Designing a minibinder against a DUF1643 domain-containing protein

The target is a DUF1643 domain-containing protein from Eubacteriales.

Target sequence: MSMANTIETNSTVKTTAVFSKSRKDRYLLKAEWDSNKKSLAIIMTYPSSADELIFDQTTMLVRNGVVKNDFGSVSIINLFSSIDNPLPKTDKTNTSFVMRECDNADVIIVAYGRSTSFEEEKKAFLNALTEHYNDKLHTIIDSKGLMFSHPLSPLAHRWNIQKLEWKR

Starting binder sequence: QSKEERLEIYYTFMIRLYKSYNKGYISKEVLEKFLKLLESADFEDDKEFFKVMKKLFKALEEILRKQ

Computed backbone of the complex, before any changes:
Amino acid sequence: MSMANTIETNSTVKTTAVFSKSRKDRYLLKAEWDSNKKSLAIIMTYPSSADELIFDQTTMLVRNGVVKNDFGSVSIINLFSSIDNPLPKTDKTNTSFVMRECDNADVIIVAYGRSTSFEEEKKAFLNALTEHYNDKLHTIIDSKGLMFSHPLSPLAHRWNIQKLEWKR
Amino acid sequence: QSKEERLEIYYTFMIRLYKSYNKGYISKEVLEKFLKLLESADFEDDKEFFKVMKKLFKALEEILRKQ
């Protein structure tokens, strides 16, 4: 049998995860594969169970969505850092990672869904990001035209990325 | 003052801090010093929070004016 009708393609992905020493908190999950393309920071509410090697469904959907939209890297960050804490609190270490990644990224996507939980934290966060990062601030619009879609939403499997229009 | 207002002030300071660092206006050592001082900001105590944040904004602005 001839191999003449096949092609081989390769890629290299550098993955980085940052945890607290106890591993009860995840501050960052980052993947990089093409420095010639734009970088993305995507913001959700809680970290998943994923690490730099082990994927979960959220991480798979984010990675595929980022590649399909022609980004070269993604920083997965969250409002809260606690992996299994039912009552998360604002963590200053987590905020340092979030703001570092938001400032470094070419594009910021807010994708924490439409839950009414933590409205004060979300409003404060959006007010600050809109004031200072308006030019790169985006959201995922679902098939019903609603903002803030989370990657796990069945209505957002094809990412419709739009500039975030947020007002106080 | 509401929790939302305290968090917004805090997020605003953090954004300005990282912008200043990435533009080269402050060093990594200065950035880390501000991050350490931010550990003293108590979100549960309005008076102490605003006292600390007011000092931090003033300190950052003074450094940036010397640029």

Every structure and binding outcome discussed here is a computational prediction, not a measurement.

The first mutant carries Tyr18Trp, in helix 1 of the binder, where the tyrosine lies against the target's Ser96, Met99, Arg100 and Asp103. The predicted outcome for binding is an improvement. The tryptophan stays against Met99 and Arg100 and hydrogen bonds to Ser96, including its backbone. An indole probably suits this spot because it combines a broad nonpolar face with an NH donor. This mutant becomes the parent, the best design so far and the base for further edits.

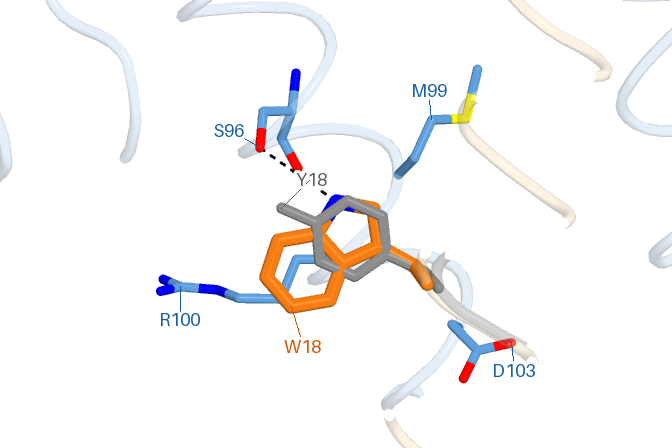
Tyr18Trp beside target Ser96, Met99, Arg100 and Asp103, with the old side chain gray, the new one orange and target residues blue. Only one of the repeated predictions is pictured each time, with dashes for its possible hydrogen bonds; some don't hold up in repeat predictions, and the text doesn't count them.

One turn along, the binder's Asn22 hydrogen bonds to the target's Asp103 and Asn104. As a result of Asn22Met, predicted affinity decreases sharply. Methionine touches Asp103 but makes neither hydrogen bond, and the binder's Trp18 loses its bond to the backbone of target Ser96. This polar patch appears to need a polar partner. The parent stays.

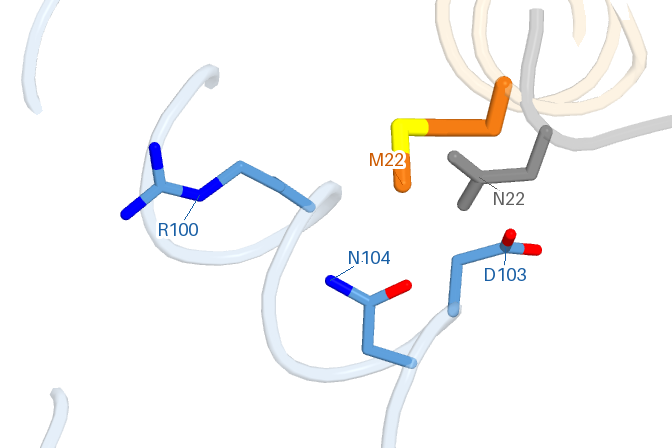
Asn22Met with target Arg100, Asp103 and Asn104.

Tyr10Phe/Asn22Arg replaces the same asparagine along with a helix 1 tyrosine that rests on the target's Lys92 and Thr95. Binding is expected to increase relative to the parent. Phenylalanine keeps those contacts without the hydroxyl, while arginine forms a salt bridge with target Asp103. The charge pairing is a plausible source of the gain, though neither edit is tested alone. Both are carried forward.

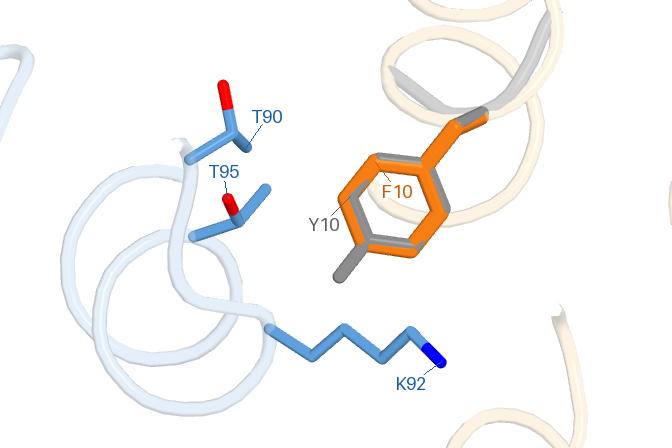
Tyr10Phe with target Thr90, Lys92 and Thr95.

The next mutant is Glu8Asp/Thr12His, both in helix 1. The binder's Glu8 touches the target's Ala124, hydrogen bonds to Asn127 and forms a salt bridge with Arg168, while its Thr12 touches target His132. The modelled outcome is a large decline. The shorter aspartate only grazes Ala124 and Asn127, and histidine fails to compensate despite contacts with target Ala128 and His132 and a hydrogen bond to Glu131. Lost reach may be the cause, but either edit could contribute. Neither is kept.

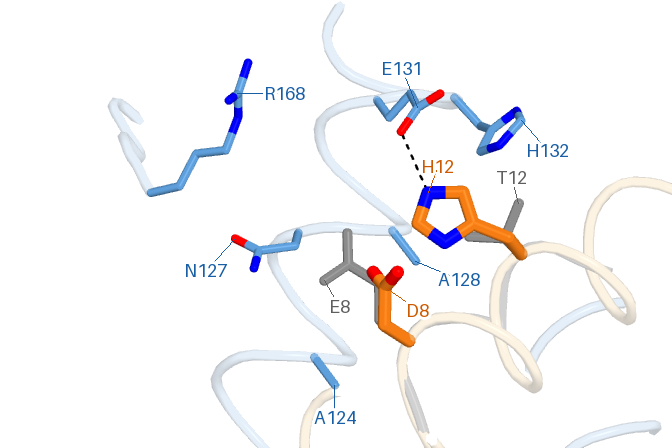
Glu8Asp/Thr12His with target Ala124, Asn127, Ala128, Glu131, His132 and Arg168.

Thr12Ser/Lys54Asn changes the threonine beside target His132 and a helix 3 lysine with no steady target contact. With these edits, predicted affinity holds. Serine only brushes the target's Ala128 and His132, and the asparagine finds no lasting partner. The threonine's methyl group seems to contribute little. The parent is unchanged.

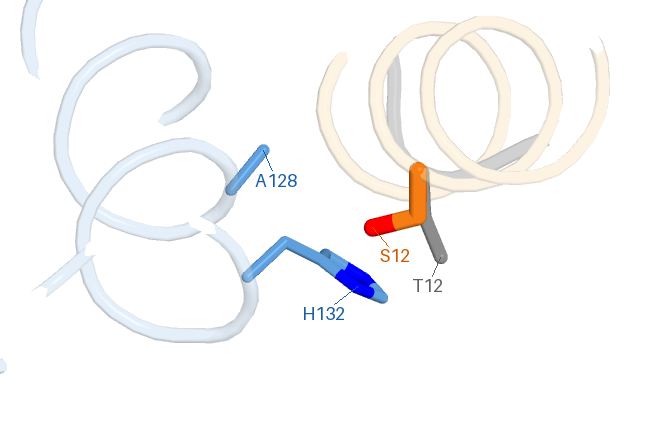
Thr12Ser with target Ala128 and His132.

At the start of helix 1, the binder's Lys3 touches the target's Glu120 and forms a salt bridge with Glu121. With Lys3Gln, binding is expected to stay level with the parent. Glutamine makes only glancing contact with these glutamates, so the bridge seems dispensable, as is common where water competes for charged groups. The parent retains its lysine.

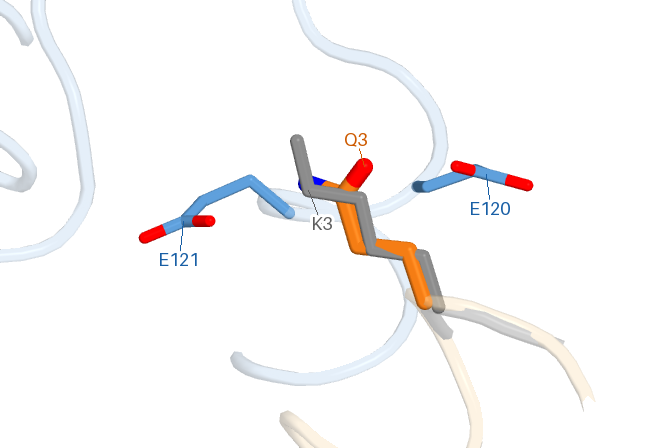
Lys3Gln with target Glu120 and Glu121.

Trp18Tyr/Phe43Asn replaces the tryptophan bonded to target Ser96 and a loop phenylalanine that leans on target Lys92. The computed outcome is a steep decline. Tyrosine touches the target's Met99 and Arg100 but lacks the bonds to Ser96. Asparagine makes no steady contact, and the backbone hydrogen bonds from binder Leu38 and Glu39 to Lys92 disappear. The reversal at position 18 agrees with the first mutant, and the weaker hold on Lys92 probably adds to the cost. Both edits are dropped.

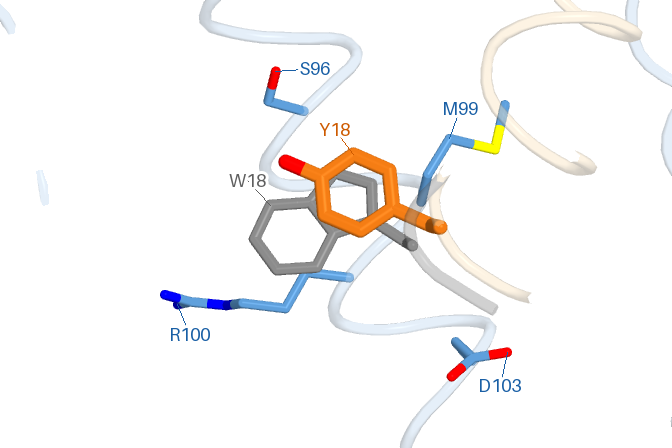
Trp18Tyr with target Ser96, Met99, Arg100 and Asp103.

The binder's Glu4, early in helix 1, lies against the target's Glu120, Lys123 and Ala124. After Glu4Thr, modelled affinity is about the same. Threonine keeps Lys123 and Ala124 and gives up Glu120, which suggests that neither length nor negative charge matters much here. The parent stands.

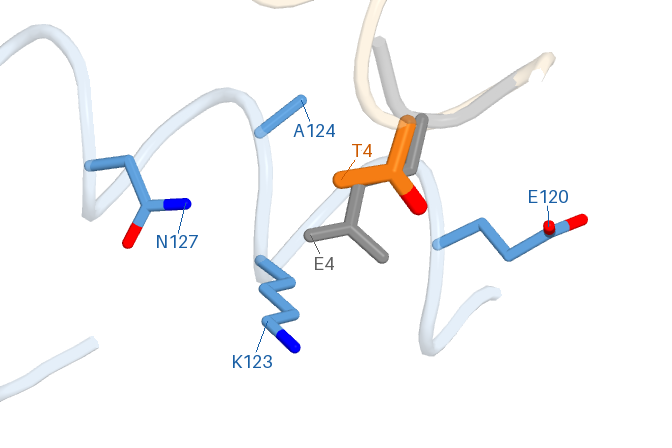
Glu4Thr with target Glu120, Lys123, Ala124 and Asn127.

Glu8Lys reverses the charge of the binder residue bonded to the target's Asn127 and Arg168. Binding is predicted to remain level with the parent. Lysine still lies along target Ala124 and Asn127, and forms a salt bridge with Glu131 while sitting near the like-charged Arg168. With partners of both signs nearby, reach may matter more than charge. The edit is not adopted.

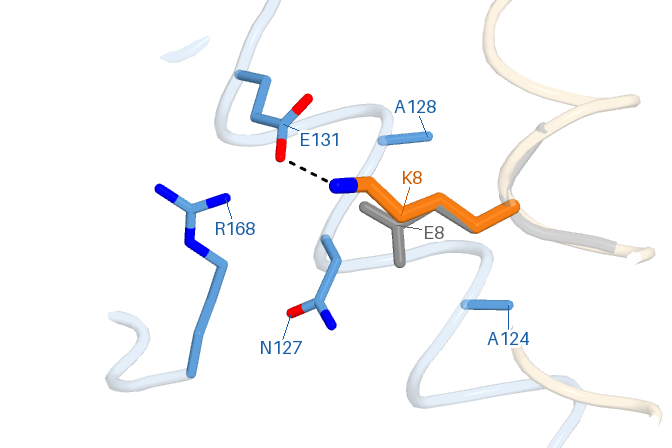
Glu8Lys with target Ala124, Asn127, Ala128, Glu131 and Arg168.

Ile15Leu/Glu39Ala alters a helix 1 isoleucine nestled among the target's Met99, Ala128, Leu129, His132 and Tyr133, and a helix 2 glutamate whose backbone bonds to target Lys92. The predicted outcome is a large decline. Both new residues keep those contacts, although the binder's Lys19 loses a hydrogen bond to the backbone of His132. The contacts explain little, and a poorer fit of leucine's differently branched shape is only a possibility. The parent stays.

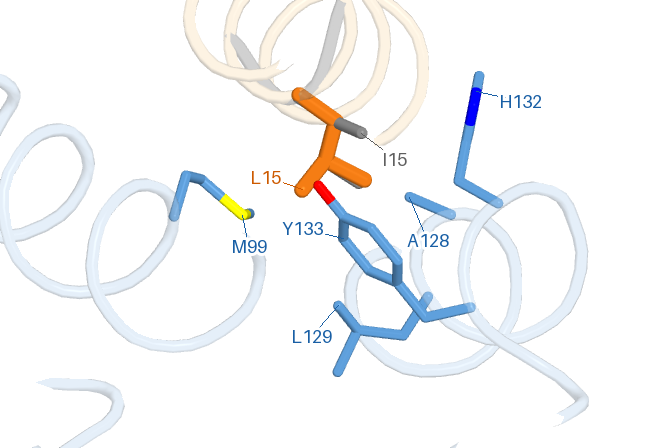
Ile15Leu with target Met99, Ala128, Leu129, His132 and Tyr133.

In Thr12Tyr/Ala41Asp, the edits fall on the threonine touching target His132 and a loop alanine whose backbone bonds to target Lys92. As a result, computed affinity drops sharply. Tyrosine and aspartate preserve these interactions, but the backbone bond from binder Glu39 to Lys92 is lost. The aspartate may disturb the loop, or the tyrosine may be too bulky; this mutant cannot distinguish the two. Neither edit is kept.

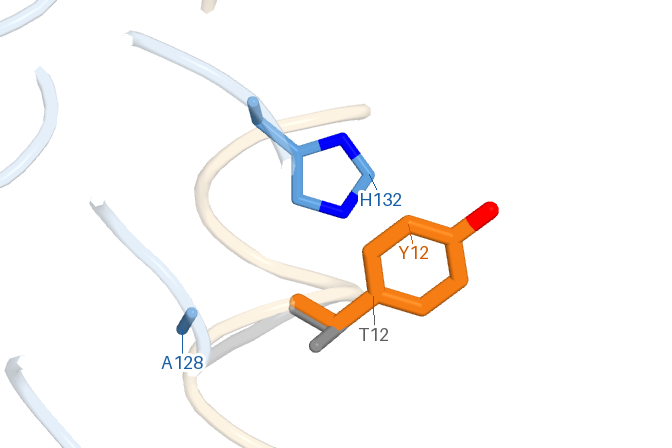
Thr12Tyr with target Ala128 and His132.

Glu8Asp/Arg22Lys changes the binder residues that form salt bridges with target Arg168 and Asp103, respectively. Binding is expected to fall far below that of the parent. Lysine keeps the bridge to Asp103 and hydrogen bonds to target Asn104, whereas aspartate hardly reaches Ala124, Asn127 or Arg168. Both mutants containing Glu8Asp fare badly, which casts suspicion on aspartate, a short residue and a poor helix former, though it never appears alone. The parent is unchanged.

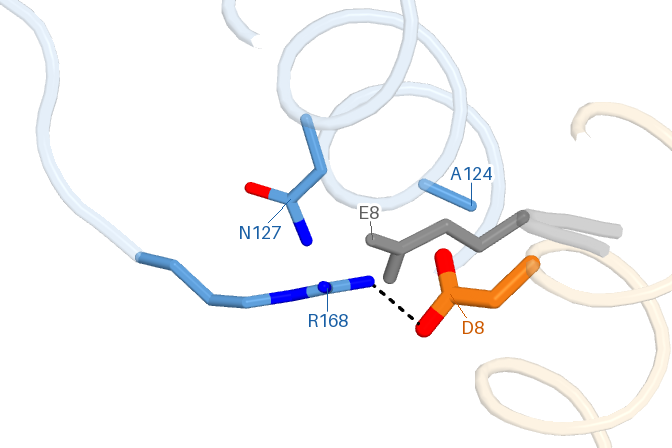
Glu8Asp with target Ala124, Asn127 and Arg168.

Glu8Leu puts a nonpolar side chain in place of the glutamate bonded to the target's Asn127 and Arg168. The modelled outcome is essentially no change. Leucine rests against target Asn127 and Ala128, so nonpolar contact can apparently stand in for the hydrogen bond and salt bridge. The parent keeps glutamate.

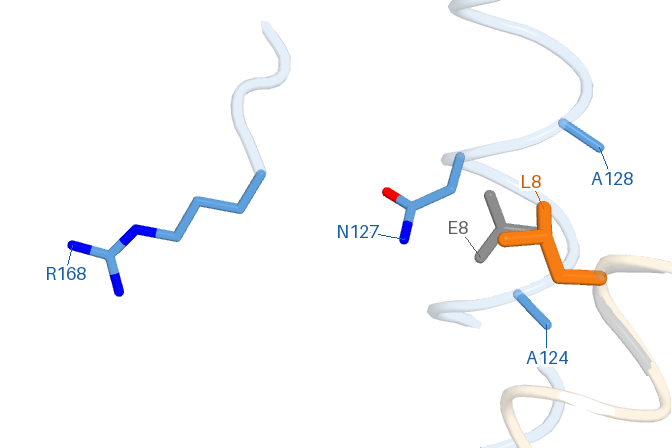
Glu8Leu with target Ala124, Asn127, Ala128 and Arg168.

Ile15Val/Glu39Ser returns to the isoleucine in the target's largely nonpolar pocket and the glutamate whose backbone bonds to target Lys92. With this pair, predicted affinity decreases greatly. Serine keeps the backbone bond, while valine holds the target's Met99, His132 and Tyr133 but loses Ala128 and Leu129. An underfilled pocket is a likely reason. However, both mutants at position 15 also replace Glu39, so the loss of that side chain could matter too. Both edits are discarded.

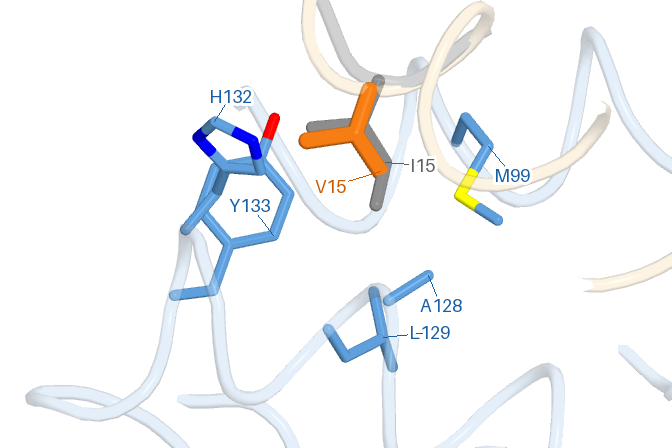
Ile15Val with target Met99, Ala128, Leu129, His132 and Tyr133.

Ser2Thr/Glu4Ser changes a serine just before helix 1, which has no steady target contact, and the glutamate beside target Glu120, Lys123 and Ala124. Binding is expected to match the parent's. Threonine gains no stable contact, while the new serine touches Glu120 and hydrogen bonds to its backbone. This end of the binder again seems tolerant. The parent stands.

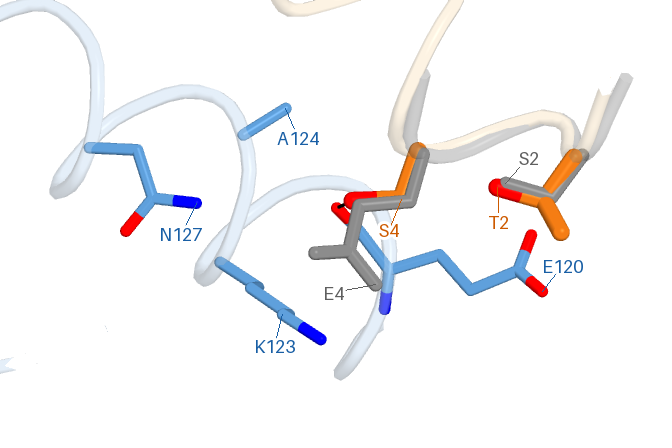
Ser2Thr/Glu4Ser with target Glu120, Lys123, Ala124 and Asn127.

Glu8Tyr/Leu38Val replaces the glutamate bonded to target Asn127 and Arg168, and a helix 2 leucine whose backbone bonds to target Lys92. The computed outcome is an improvement. Tyrosine spreads across the target's Ala124, Asn127 and Ala128, while valine keeps the backbone bond and also nestles against Lys92. The binder's Arg22 gains a hydrogen bond to the backbone of target Asp103. Broader surface contact probably helps, but the credit cannot be divided between the edits. This mutant becomes the parent.

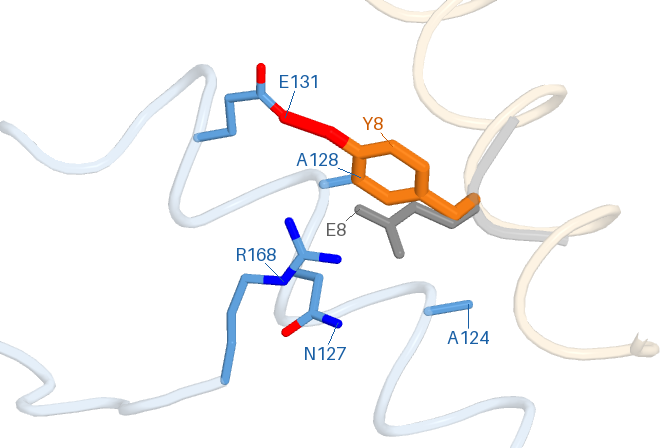
Glu8Tyr with target Ala124, Asn127, Ala128, Glu131 and Arg168.

Thr12Met/Lys19Arg changes the threonine against target His132 and a helix 1 lysine that now only skims the target's Asp103, His132 and Tyr133. As a result, modelled affinity decreases. Yet methionine touches target Ala128, Glu131 and His132, and arginine hydrogen bonds to His132, including its backbone. The added contacts do not explain the decline. Neither edit is carried forward.

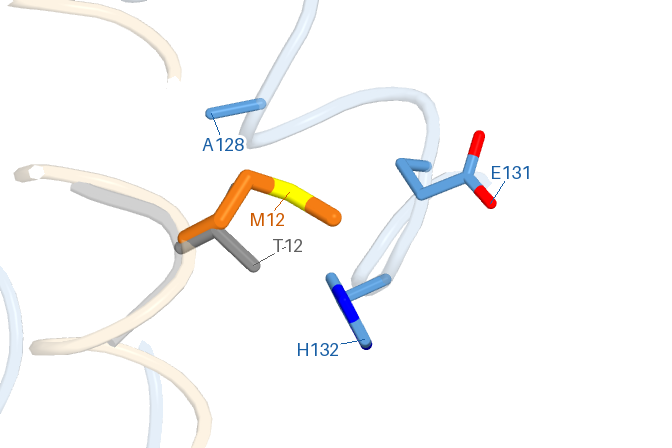
Thr12Met with target Ala128, Glu131 and His132.

Lys19Arg/Lys47Glu pairs the same edit near target His132 with one at a helix 3 lysine that has no steady target contact. Binding is expected to stay level with the parent. Arginine again bonds to the backbone of His132, and the glutamate finds no stable partner. Since arginine appears tolerated, methionine is the likelier cause of the previous decline. The parent is retained.

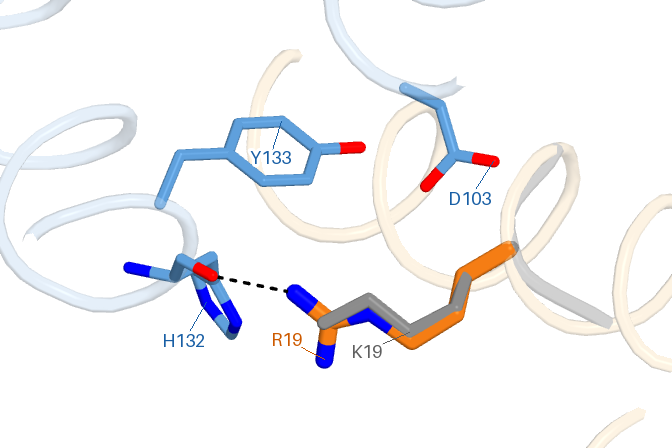
Lys19Arg with target Asp103, His132 and Tyr133.

The best design overall is therefore Glu8Tyr/Tyr10Phe/Tyr18Trp/Asn22Arg/Leu38Val. It is predicted to bind far better than the starting design, and its interface is modelled with confidence.

Final binder sequence: QSKEERLYIFYTFMIRLWKSYRKGYISKEVLEKFLKLVESADFEDDKEFFKVMKKLFKALEEILRKQ

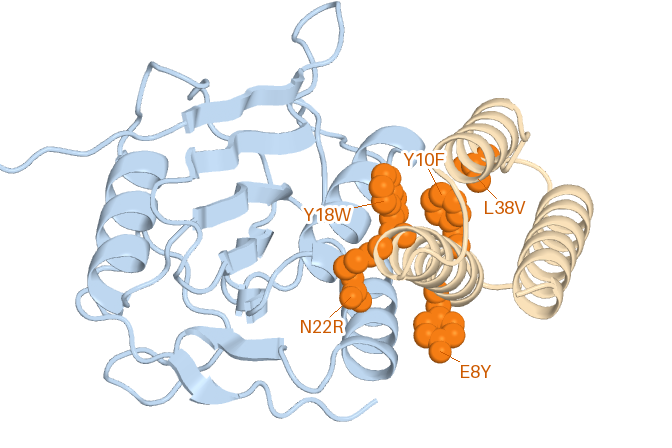
The final complex, with the target pale blue, the binder pale orange and the side chains that differ from the start as orange spheres.

The predictions favor a binder whose first helix presents a largely nonpolar face to this target. Binder Leu7, Tyr11 and Met14, never edited, cover target residues including Thr90, Thr95, Met99 and Phe125. Among them and their neighbors, the preferred choices are isoleucine at position 15, between target Met99 and Tyr133, and tryptophan at 18, bonded to target Ser96. Position 22 favors a polar partner for target Asp103, with arginine in the best design. Position 8 accepts either charge or none, apparently provided the side chain reaches the surface around target Asn127, and tyrosine serves in the best design.

The predictions also favor keeping the hold on target Lys92, made by the backbones of binder residues 38, 39 and 41 and the side chains of Phe10, Val38 and Phe43. The binder's N-terminal end and the helix 3 positions tested look permissive. The clearest thing to avoid is methionine at 22. On the less certain evidence of paired edits, the predictions also disfavor aspartate at 8, large side chains at 12, leucine or valine at 15, and changes to Glu39, Ala41 or Phe43.